Designing an antibody against a DUF2917 protein

An arginine sits on one of the target's strands, its long, positively charged side chain flanked by small hydrophobic and polar neighbours. The target is a DUF2917 domain-containing protein from Fluviibacter phosphoraccumulans, and the binder is an antibody Fv. All structures and effects on binding described here are computed predictions, not laboratory measurements.

Target sequence: MSWIIQRICPRENSVYLVKESTGVIRQISVPGAESATIEGGNVLIQCKTGFSWLVNPDTGSRRRFQAAI

Starting design: VH: QVQLVQSGAEVKETGESLNISCKVSGNSFTDYWISWVRQMPGNGLEWMGRIDPGDSNTNYRPSFQGHVTISADKSTSTAYLQWRSLKASDTAMYYCARGATDRPAGFTDFGPLDIWGQGTMVTVSS VL: EIVMTQSPLTLPVTPGAPASISCRSSQSPLDSNGKPYVDWYLQKPGQSPQLLIYLNSNRASGVPDRFSGSGSGTDFTLKISRVEAEDVGVYYCMQVSPGYDFGQGTRLEIK

Computed backbone of the complex, before any changes:
């Protein structure tokens, strides 16, 4: 819960999180990453490919959602 | 107290191989990425790459990819920077530095470089 | 890969005077929409670099409170409220890209 979105870099297929208490920056690599938000303690990543990912920032558990065609 | 102790200065000729080391004491070796940073004479700092000693995962700056090899030996708590064939342009001071690795699988962390080795001067003559 | 541009490159300061060092990131607005951060490092003459400030404004352990940092967007600043002789050296800003991208350095000198 201490992770916030530091930046989103579509060119790198990446979302960067930061933990302000430690200074650690955490890179999440997701093909086509376009936008991200914090939702209920998880990172919701929307991809230009039409998929979305829900990522637990602490454990790395992730689920992919297929957007409607 | 945490220390990163590097191997001694090296004087080499172009075409020779080289392996320099960075020994970590005072903390768990596998809790921190070990980065290598180059400082050419009269110039600033240039990150070369790093290794997670827990799983040997490495990241390289693209300009160094294929030119150096970063490795680690958990049994001796030592990280290494290796060249197969030195060039005169490899003359520089080389530092190792640590950054936190508190990461689950599927992530890549970049912690502040909070502890640095003393540096290893490498001189390559043509 | 990010280019970090520091200004000035050389900073002569009278002892006891304030100092300010600027750092600008080449990071495009299209590549970032969050809270941009830099870390600052000091390399004293003949020594290894040392972490000075992380995440713009947090002082590393043992760093005096005369050092402070700030930043927003692509512009970041390190300030020393009263320069002391022990502060001489080269100051580097750094931003995480896929790796660590350092600025070219600012040499602080006592005049």
């Amino acid at each position: 819960m201490s992770w916030i979105i530091q930046r989103i870099c579509p060119r790198e297929n990446s979302v960067y999180l930061v933990k302000e208490s430690t200074g650690v920056i955490r890179q999440i690599s997701v093909p086509g990453a376009e936008s991200a938000t914090i939702e209920g303690g998880n990172v919701l990543i929307q991809c230009k490919t039409g998929f979305s990912w829900l990522v637990n920032p602490d454990t790395g558990s992730r689920r992919r959602f297929q957007a409607a065609i | 107290q945490v220390q990163l102790v590097q191997s001694g200065a090296e004087v080499k000729e172009t075409g020779e191989s080289l392996n320099i080391s960075c020994k970590v004491s005072g903390n768990s070796f596998t809790d921190y990425w070990i980065s290598w940073v180059r400082q050419m004479p009269g110039n600033g700092l240039e990150w070369m790459g790093r290794i997670d000693p827990g799983d040997s995962n490495t990241n390289y700056r693209p300009s160094f990819q294929g030119h150096v090899t970063i490795s680690a030996d958990k049994s001796t708590s030592t990280a290494y920077l290796q060249w197969r064939s030195l060039k005169a342009s490899d003359t520089a001071m080389y530092y190792c530095a640590r950054g936190a690795t508190d990461r689950p699988a599927g992530f890549t962390d970049f912690g502040p470089l909070d502890i640095w080795g003393q540096g290893t001067m490498v001189t390559v003559s043509s | 890969e990010i280019v970090m541009t520091q200004s000035p490159l050389t900073l002569p300061v009278t002892p006891g005077a304030p100092a300010s060092i600027s750092c600008r990131s080449s990071q495009s607005p299209l590549d970032s929409n969050g809270k941009p951060y830099v870390d600052w490092y000091l390399q004293k003459p003949g020594q290894s670099p040392q972490l000075l400030i992380y995440l713009n404004s947090n002082r590393a352990s043992g760093v005096p409170d005369r050092f402070s940092g700030s930043g927003s967007g692509t512009d970041f600043t390190l300030k020393i409220s009263r320069v002391e002789a022990e502060d001489v050296g080269v100051y580097y800003c750094m931003q995480v890209s896929p790796g660590y991208d350092f600025g070219q350095g600012t040499r602080l000198e006592i005049k």

Antibody residues are marked HC (heavy chain) or LC (light chain) and numbered sequentially along each chain. Unmarked residues belong to the target, and the arginine is R26.

At the start, CDR-H3 runs along G23 to I28, with HC D109 forming a salt bridge to R26 and HC F107 resting against it. CDR-L1 meets the stretch from Q6 to R11, while CDR-L2 lies near E20 and G23. Each trial is compared with the best so far, called the working design.

Problem: What do HC D52Y and HC F110M do to the starting design?

Solution: The pair comes out behind in the prediction, with no reliable binding pose. HC D52 has no steady target contact, while HC F110 in CDR-H3 shares a backbone hydrogen bond with I25. Methionine can make that bond too, so the old contacts do not explain the loss.

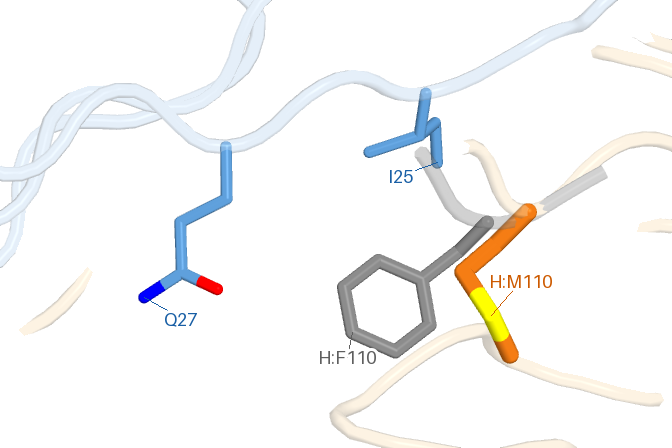
HC F110M near I25 and Q27, with the old side chain gray, the new one orange and target residues blue. Throughout, dashed lines are the polar contacts of just the one model drawn; some don't hold up in repeat predictions, and the text doesn't count them.

Problem: What if HC F110M is paired with HC T108P?

Solution: The prediction comes out level, and the starting design stays. The backbone bonds from HC 108 to Q27 and HC 110 to I25 both survive. HC D102 gains packing on W3 and a salt bridge to K19, but approaches the like-charged D58. HC P104 leaves R26 and T59, and HC F107 leaves V55, so gains and losses may cancel.

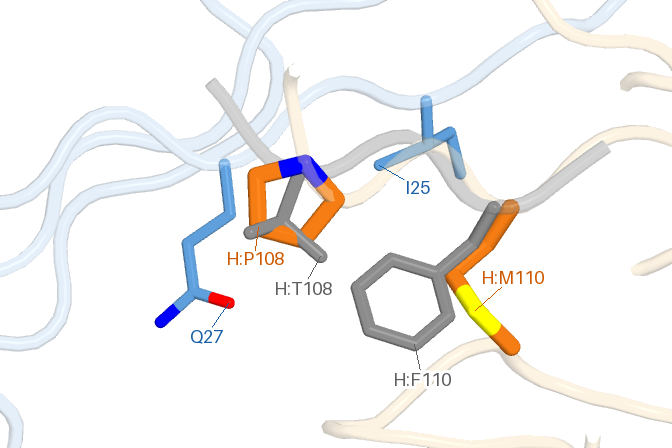
HC F110M and HC T108P beside I25 and Q27.

Problem: How does HC T108P fare alongside LC N58R?

Solution: This trial comes out ahead in the prediction and becomes the working design. LC N58 in CDR-L2 only grazes E20, whereas the longer arginine hydrogen bonds to its backbone. HC P108 keeps the Q27 bond, and its ring may stiffen the loop. HC D102 and HC P104 shift as in the previous trial, suggesting the shared proline is behind that movement. Neither substitution alone can claim the gain.

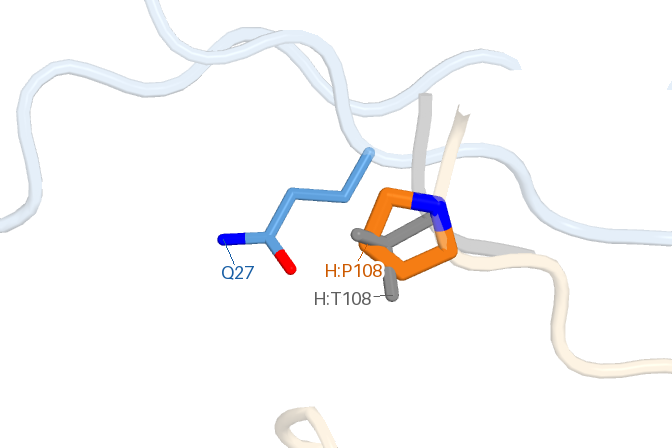
HC T108P next to Q27.

Problem: Is there room for HC P112T and LC L55F?

Solution: The variant falls far behind in the prediction, and the model cannot place it with confidence. HC P112 and LC L55 both lie against G23, with the leucine also touching E20. Glycine lets neighbours come close, so a bulky phenylalanine may crowd the spot, while losing proline may loosen CDR-H3.

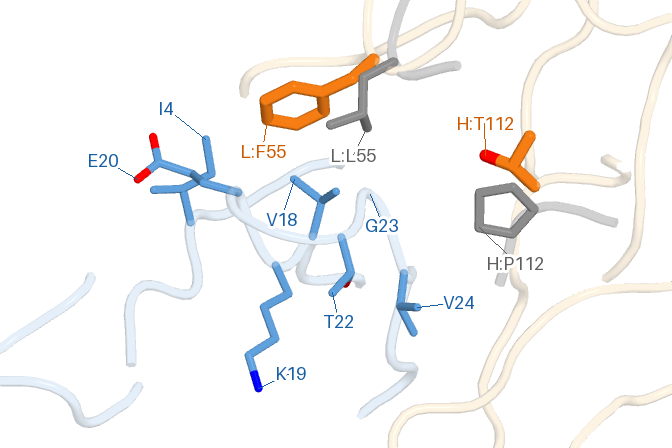
LC L55F and HC P112T around V18, E20, G23 and V24.

Problem: What happens with HC P108K and LC V96Q?

Solution: They come out behind in the prediction, without a dependable pose. HC P108 bonds to Q27, and LC V96 in CDR-L3 rests on I25 while its backbone bonds to R7. Lysine may remove useful rigidity, and polar glutamine is probably a poorer neighbour for isoleucine.

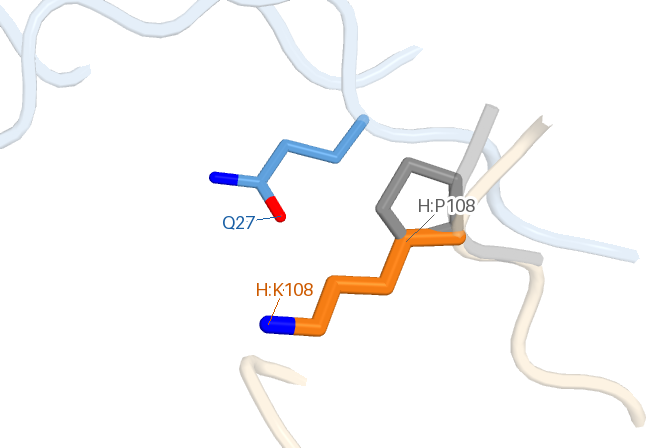
HC P108K next to Q27.

Problem: What about two valines, HC P112V and LC P36V?

Solution: The prediction puts them behind. HC V112 still touches G23, and LC 36 still only brushes Q6. Nearby, LC K35 gains a bond to Q6, but LC L30 and LC V96 lose their contacts with R7. Removing the prolines may let the loops drift.

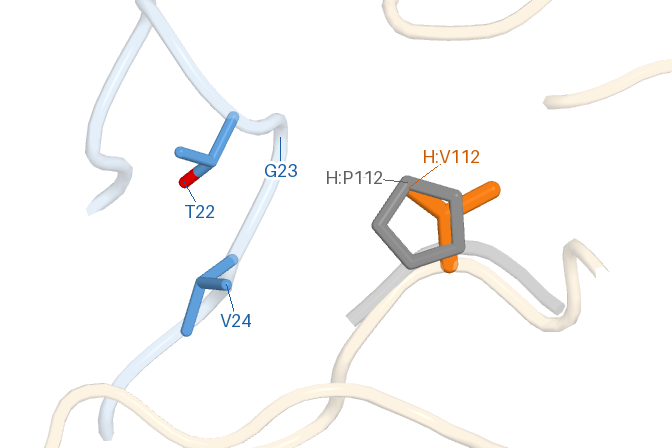
HC P112V beside T22, G23 and V24.

Problem: And two lysines, LC Y54K and LC R58K?

Solution: These finish level in the prediction, leaving the working design as it is. LC 54, a framework position, exchanges tyrosine's packing on G23 for a faint touch on T22. LC K58 preserves the bond to the E20 backbone, as another long hydrogen bond donor can, and LC K35 gains a salt bridge to E20.

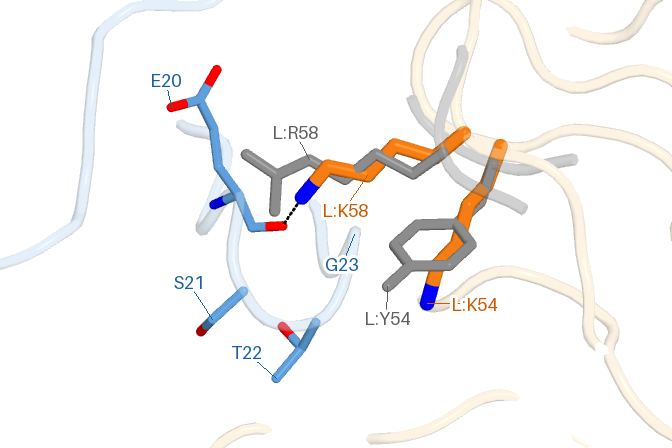
LC R58K and LC Y54K facing E20 through G23.

Problem: How do HC G111S and LC Y54R compare?

Solution: They land behind in the prediction, and no clear pose emerges. HC G111 lightly touches V24, and LC Y54 lies on G23. Since lysine is tolerated at LC 54, positive charge alone seems an unlikely cause. Arginine's larger tip may fit badly, or CDR-H3 may need glycine's flexibility.

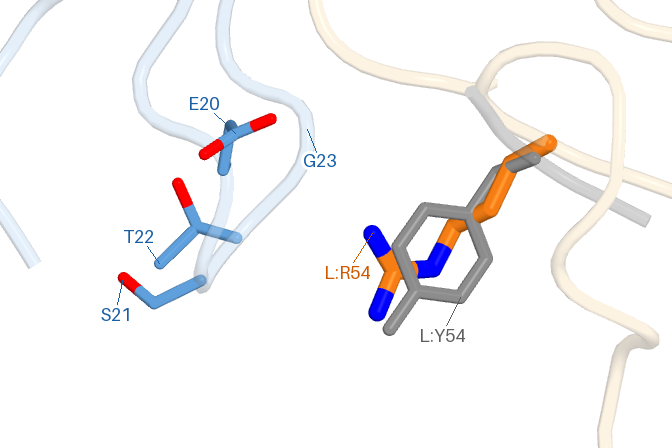
LC Y54R facing E20 through G23.

Problem: What is the effect of HC D109E with LC S28K?

Solution: The pair comes out far behind in the prediction, its placement uncertain. HC D109 packs against V24 and pairs with R26, while LC S28 has no steady contact. Glutamate keeps the charge but adds a carbon, which may misalign the salt bridge. The new lysine could also contribute.

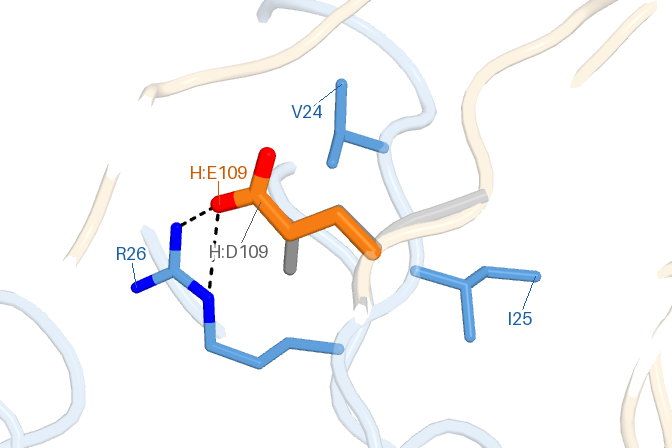
HC D109E beside V24, I25 and R26.

Problem: What follows from HC F110Y and LC Y37L?

Solution: Together they move ahead in the prediction, and both enter the working design. HC Y110 keeps the backbone bond to I25, and LC L37 in CDR-L1 touches Q6 and V18 as tyrosine does. LC K35 gains the E20 salt bridge, perhaps because leucine leaves more room. That bridge also appears in the level lysine trial, so it may not explain the gain.

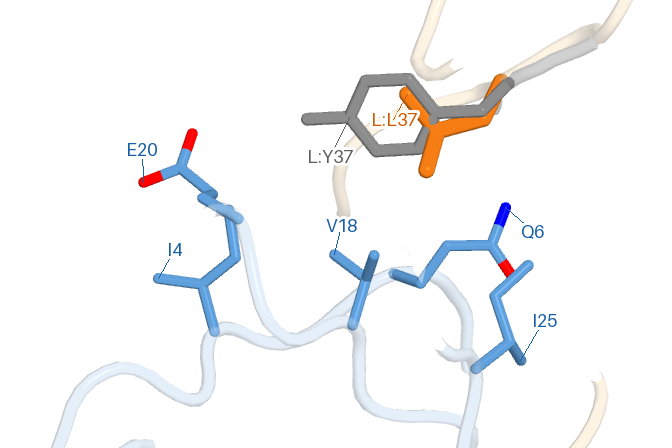
LC Y37L among I4, Q6, V18, E20 and I25.

Problem: How does the design respond to HC D109R and LC L30E?

Solution: It drops far behind in the prediction, with no trustworthy pose. The substitution at HC 109 replaces the acidic partner of R26 with another positive charge, which probably turns attraction into repulsion. LC L30 only skims I8, so its role is less clear.

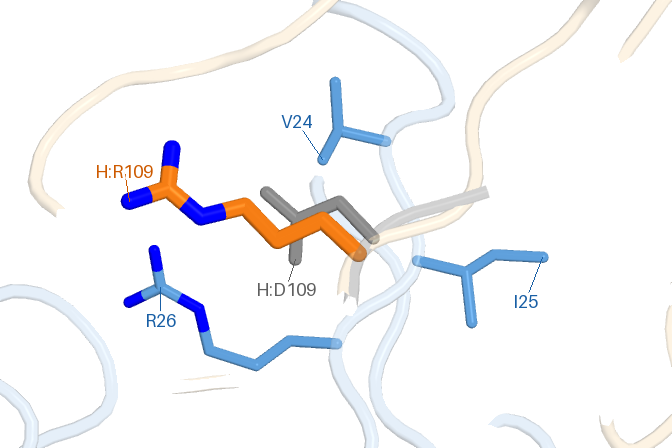
HC D109R beside V24, I25 and R26.

Problem: What if two aspartates grow longer, with HC D102E and LC D31E?

Solution: The result is neither ahead nor behind in the prediction, and neither substitution is kept. HC E102 retains W3, the K19 salt bridge and its backbone bond to R26. It reaches T22 and V24 and escapes D58, but gives up a salt bridge to R26, apparently an even trade. LC 31 stays at the fringe near I8, and LC Y54 slips off G23.

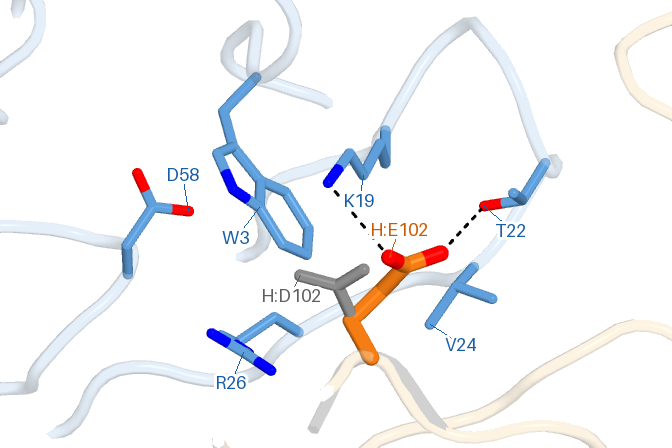
HC D102E among W3, K19, T22, V24, R26 and D58.

Problem: Where do HC D109P and LC Y54R leave the design?

Solution: Far behind in the prediction, and without a settled pose. Proline cannot form the salt bridge of HC D109 to R26, and it restricts the backbone. LC Y54 rests on T22 and G23, and arginine there is part of an earlier loss too. Still, every replacement of HC D109 so far accompanies a large drop, which suggests that both its charge and its length matter.

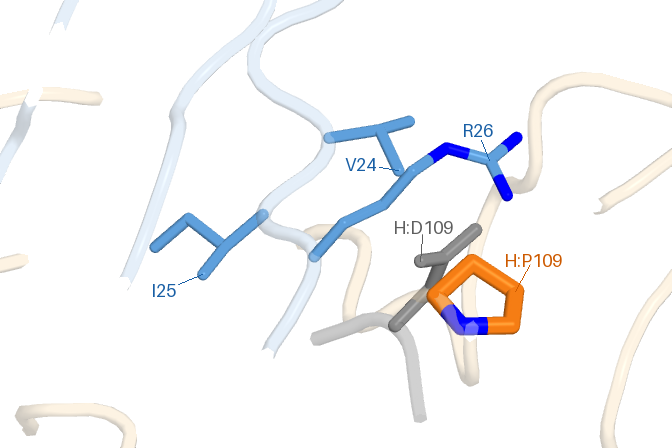
HC D109P beside V24, I25 and R26.

Problem: What comes of HC F107Q with LC L55V?

Solution: This variant comes out behind in the prediction. HC F107 spans R26, I28, P57 and G60, whereas glutamine reaches only R26 and I28. The shorter LC V55 keeps E20 but loses G23, and HC D102 loses its salt bridge to R26. Both new side chains cover less of the target, a plausible reason for the decline.

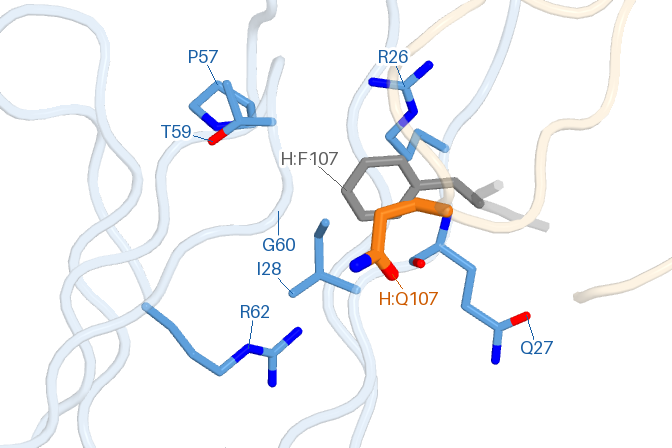
HC F107Q near R26, I28, P57 and G60.

Problem: How do HC D102W and LC K35N perform?

Solution: The prediction places them far behind and finds no convincing pose. HC D102 pairs with K19 and R26. LC K35 pairs with E20, touches I4 and bonds through its backbone to I5 and Q6. Both replacements are neutral, so losing the salt bridges is a likely cause, and tryptophan may also be too large.

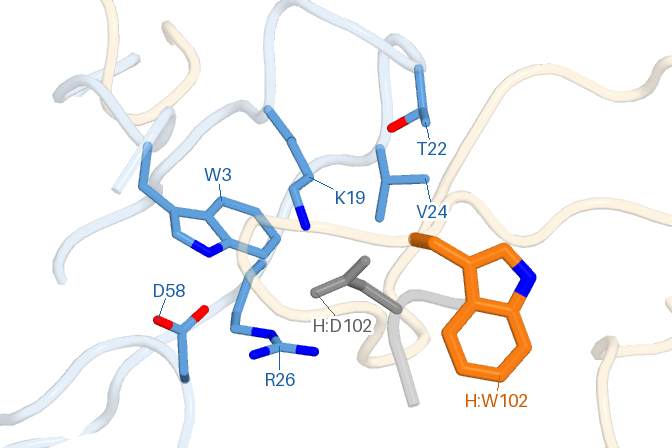
HC D102W, laid onto the earlier design's pose, near W3, K19, R26 and D58.

Problem: What changes with HC A100V and LC G34R?

Solution: The pair comes out far ahead in the prediction and joins the working design. Valine turns the faint touch of HC A100 on V24 into hydrophobic packing. LC G34 hardly meets I5 and Q6, but arginine lies against I5, shares a backbone bond with Q6 and reaches the backbone of A36.

Elsewhere, the backbones of LC S32 and HC R103 bond to I8 and R26, and HC A105 settles on T59. These additions seem to outweigh the lost links from HC D102 to R26 (the salt bridge), LC K35 to I5 and LC Y54 to G23. The two substitutions share the credit.

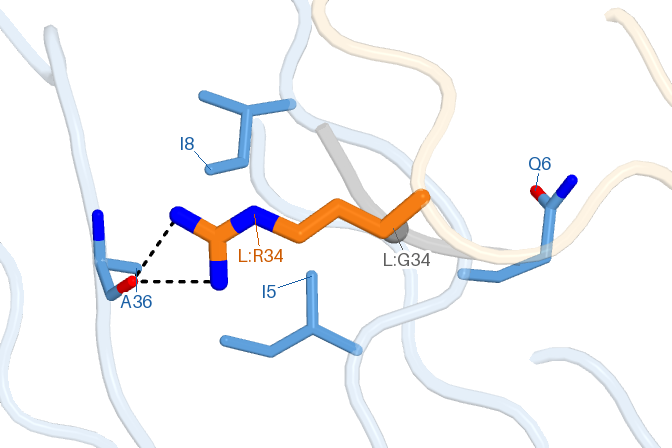
LC G34R with I5, Q6, I8 and A36.

Problem: What do HC F107L and LC P98S bring?

Solution: They come out far behind in the prediction. Leucine keeps R26 and G60 but misses I28, V55 and P57, all of which phenylalanine reaches. In CDR-L3, LC S98 trades proline's packing on Y16 for hydrogen bonds to Y16 and E12, and LC Y54 loses T22. With glutamine also falling short at HC 107, the broad aromatic ring probably matters more than hydrophobicity alone.

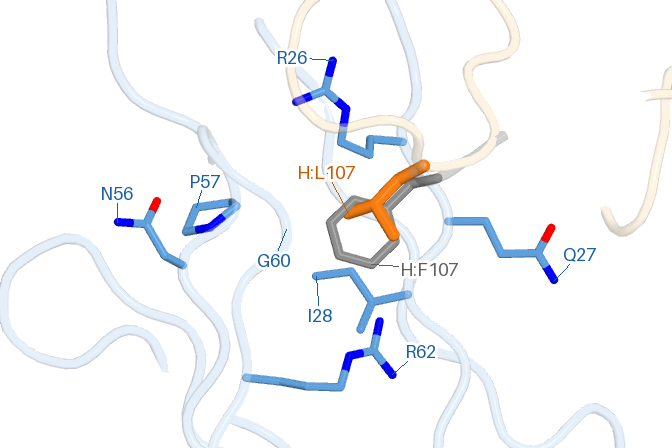
HC F107L near R26, I28, P57 and G60.

The best design overall carries HC A100V, HC T108P and HC F110Y with LC G34R, LC Y37L and LC N58R. It comes out far ahead of the start in the prediction, with a confidently modelled interface.

Final design: VH: QVQLVQSGAEVKETGESLNISCKVSGNSFTDYWISWVRQMPGNGLEWMGRIDPGDSNTNYRPSFQGHVTISADKSTSTAYLQWRSLKASDTAMYYCARGVTDRPAGFPDYGPLDIWGQGTMVTVSS VL: EIVMTQSPLTLPVTPGAPASISCRSSQSPLDSNRKPLVDWYLQKPGQSPQLLIYLNSRRASGVPDRFSGSGSGTDFTLKISRVEAEDVGVYYCMQVSPGYDFGQGTRLEIK

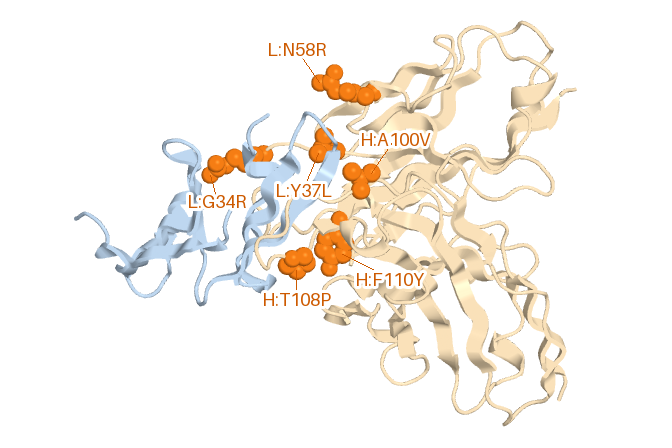
The final complex, with the target pale blue, the binder pale orange and side chains that differ from the start as orange spheres.

What does this target want? Substitutions come in pairs, so single positions are read by inference, but the predictions favor backbone pairing along two strands: HC P108 and HC Y110 with Q27 and I25, and LC S32, LC R34 and LC K35 with I8 and Q6. Around R26, they favor aspartate at HC 109 and an aromatic ring at HC 107 that extends to I28, V55 and P57.

They also favor an acid of either length at HC 102 for K19, lysine at LC 35 for E20, and arginine at LC 34 reaching A36. Modest hydrophobic side chains suit the rest: HC V100 on V24, LC L37 on V18, LC V96 on I25, and LC L55 and HC P112 on G23.

The predictions discourage replacing HC D109, shrinking HC F107, neutralizing the partners of K19 and E20, resizing LC L55, placing arginine at LC 54 and removing the loop prolines.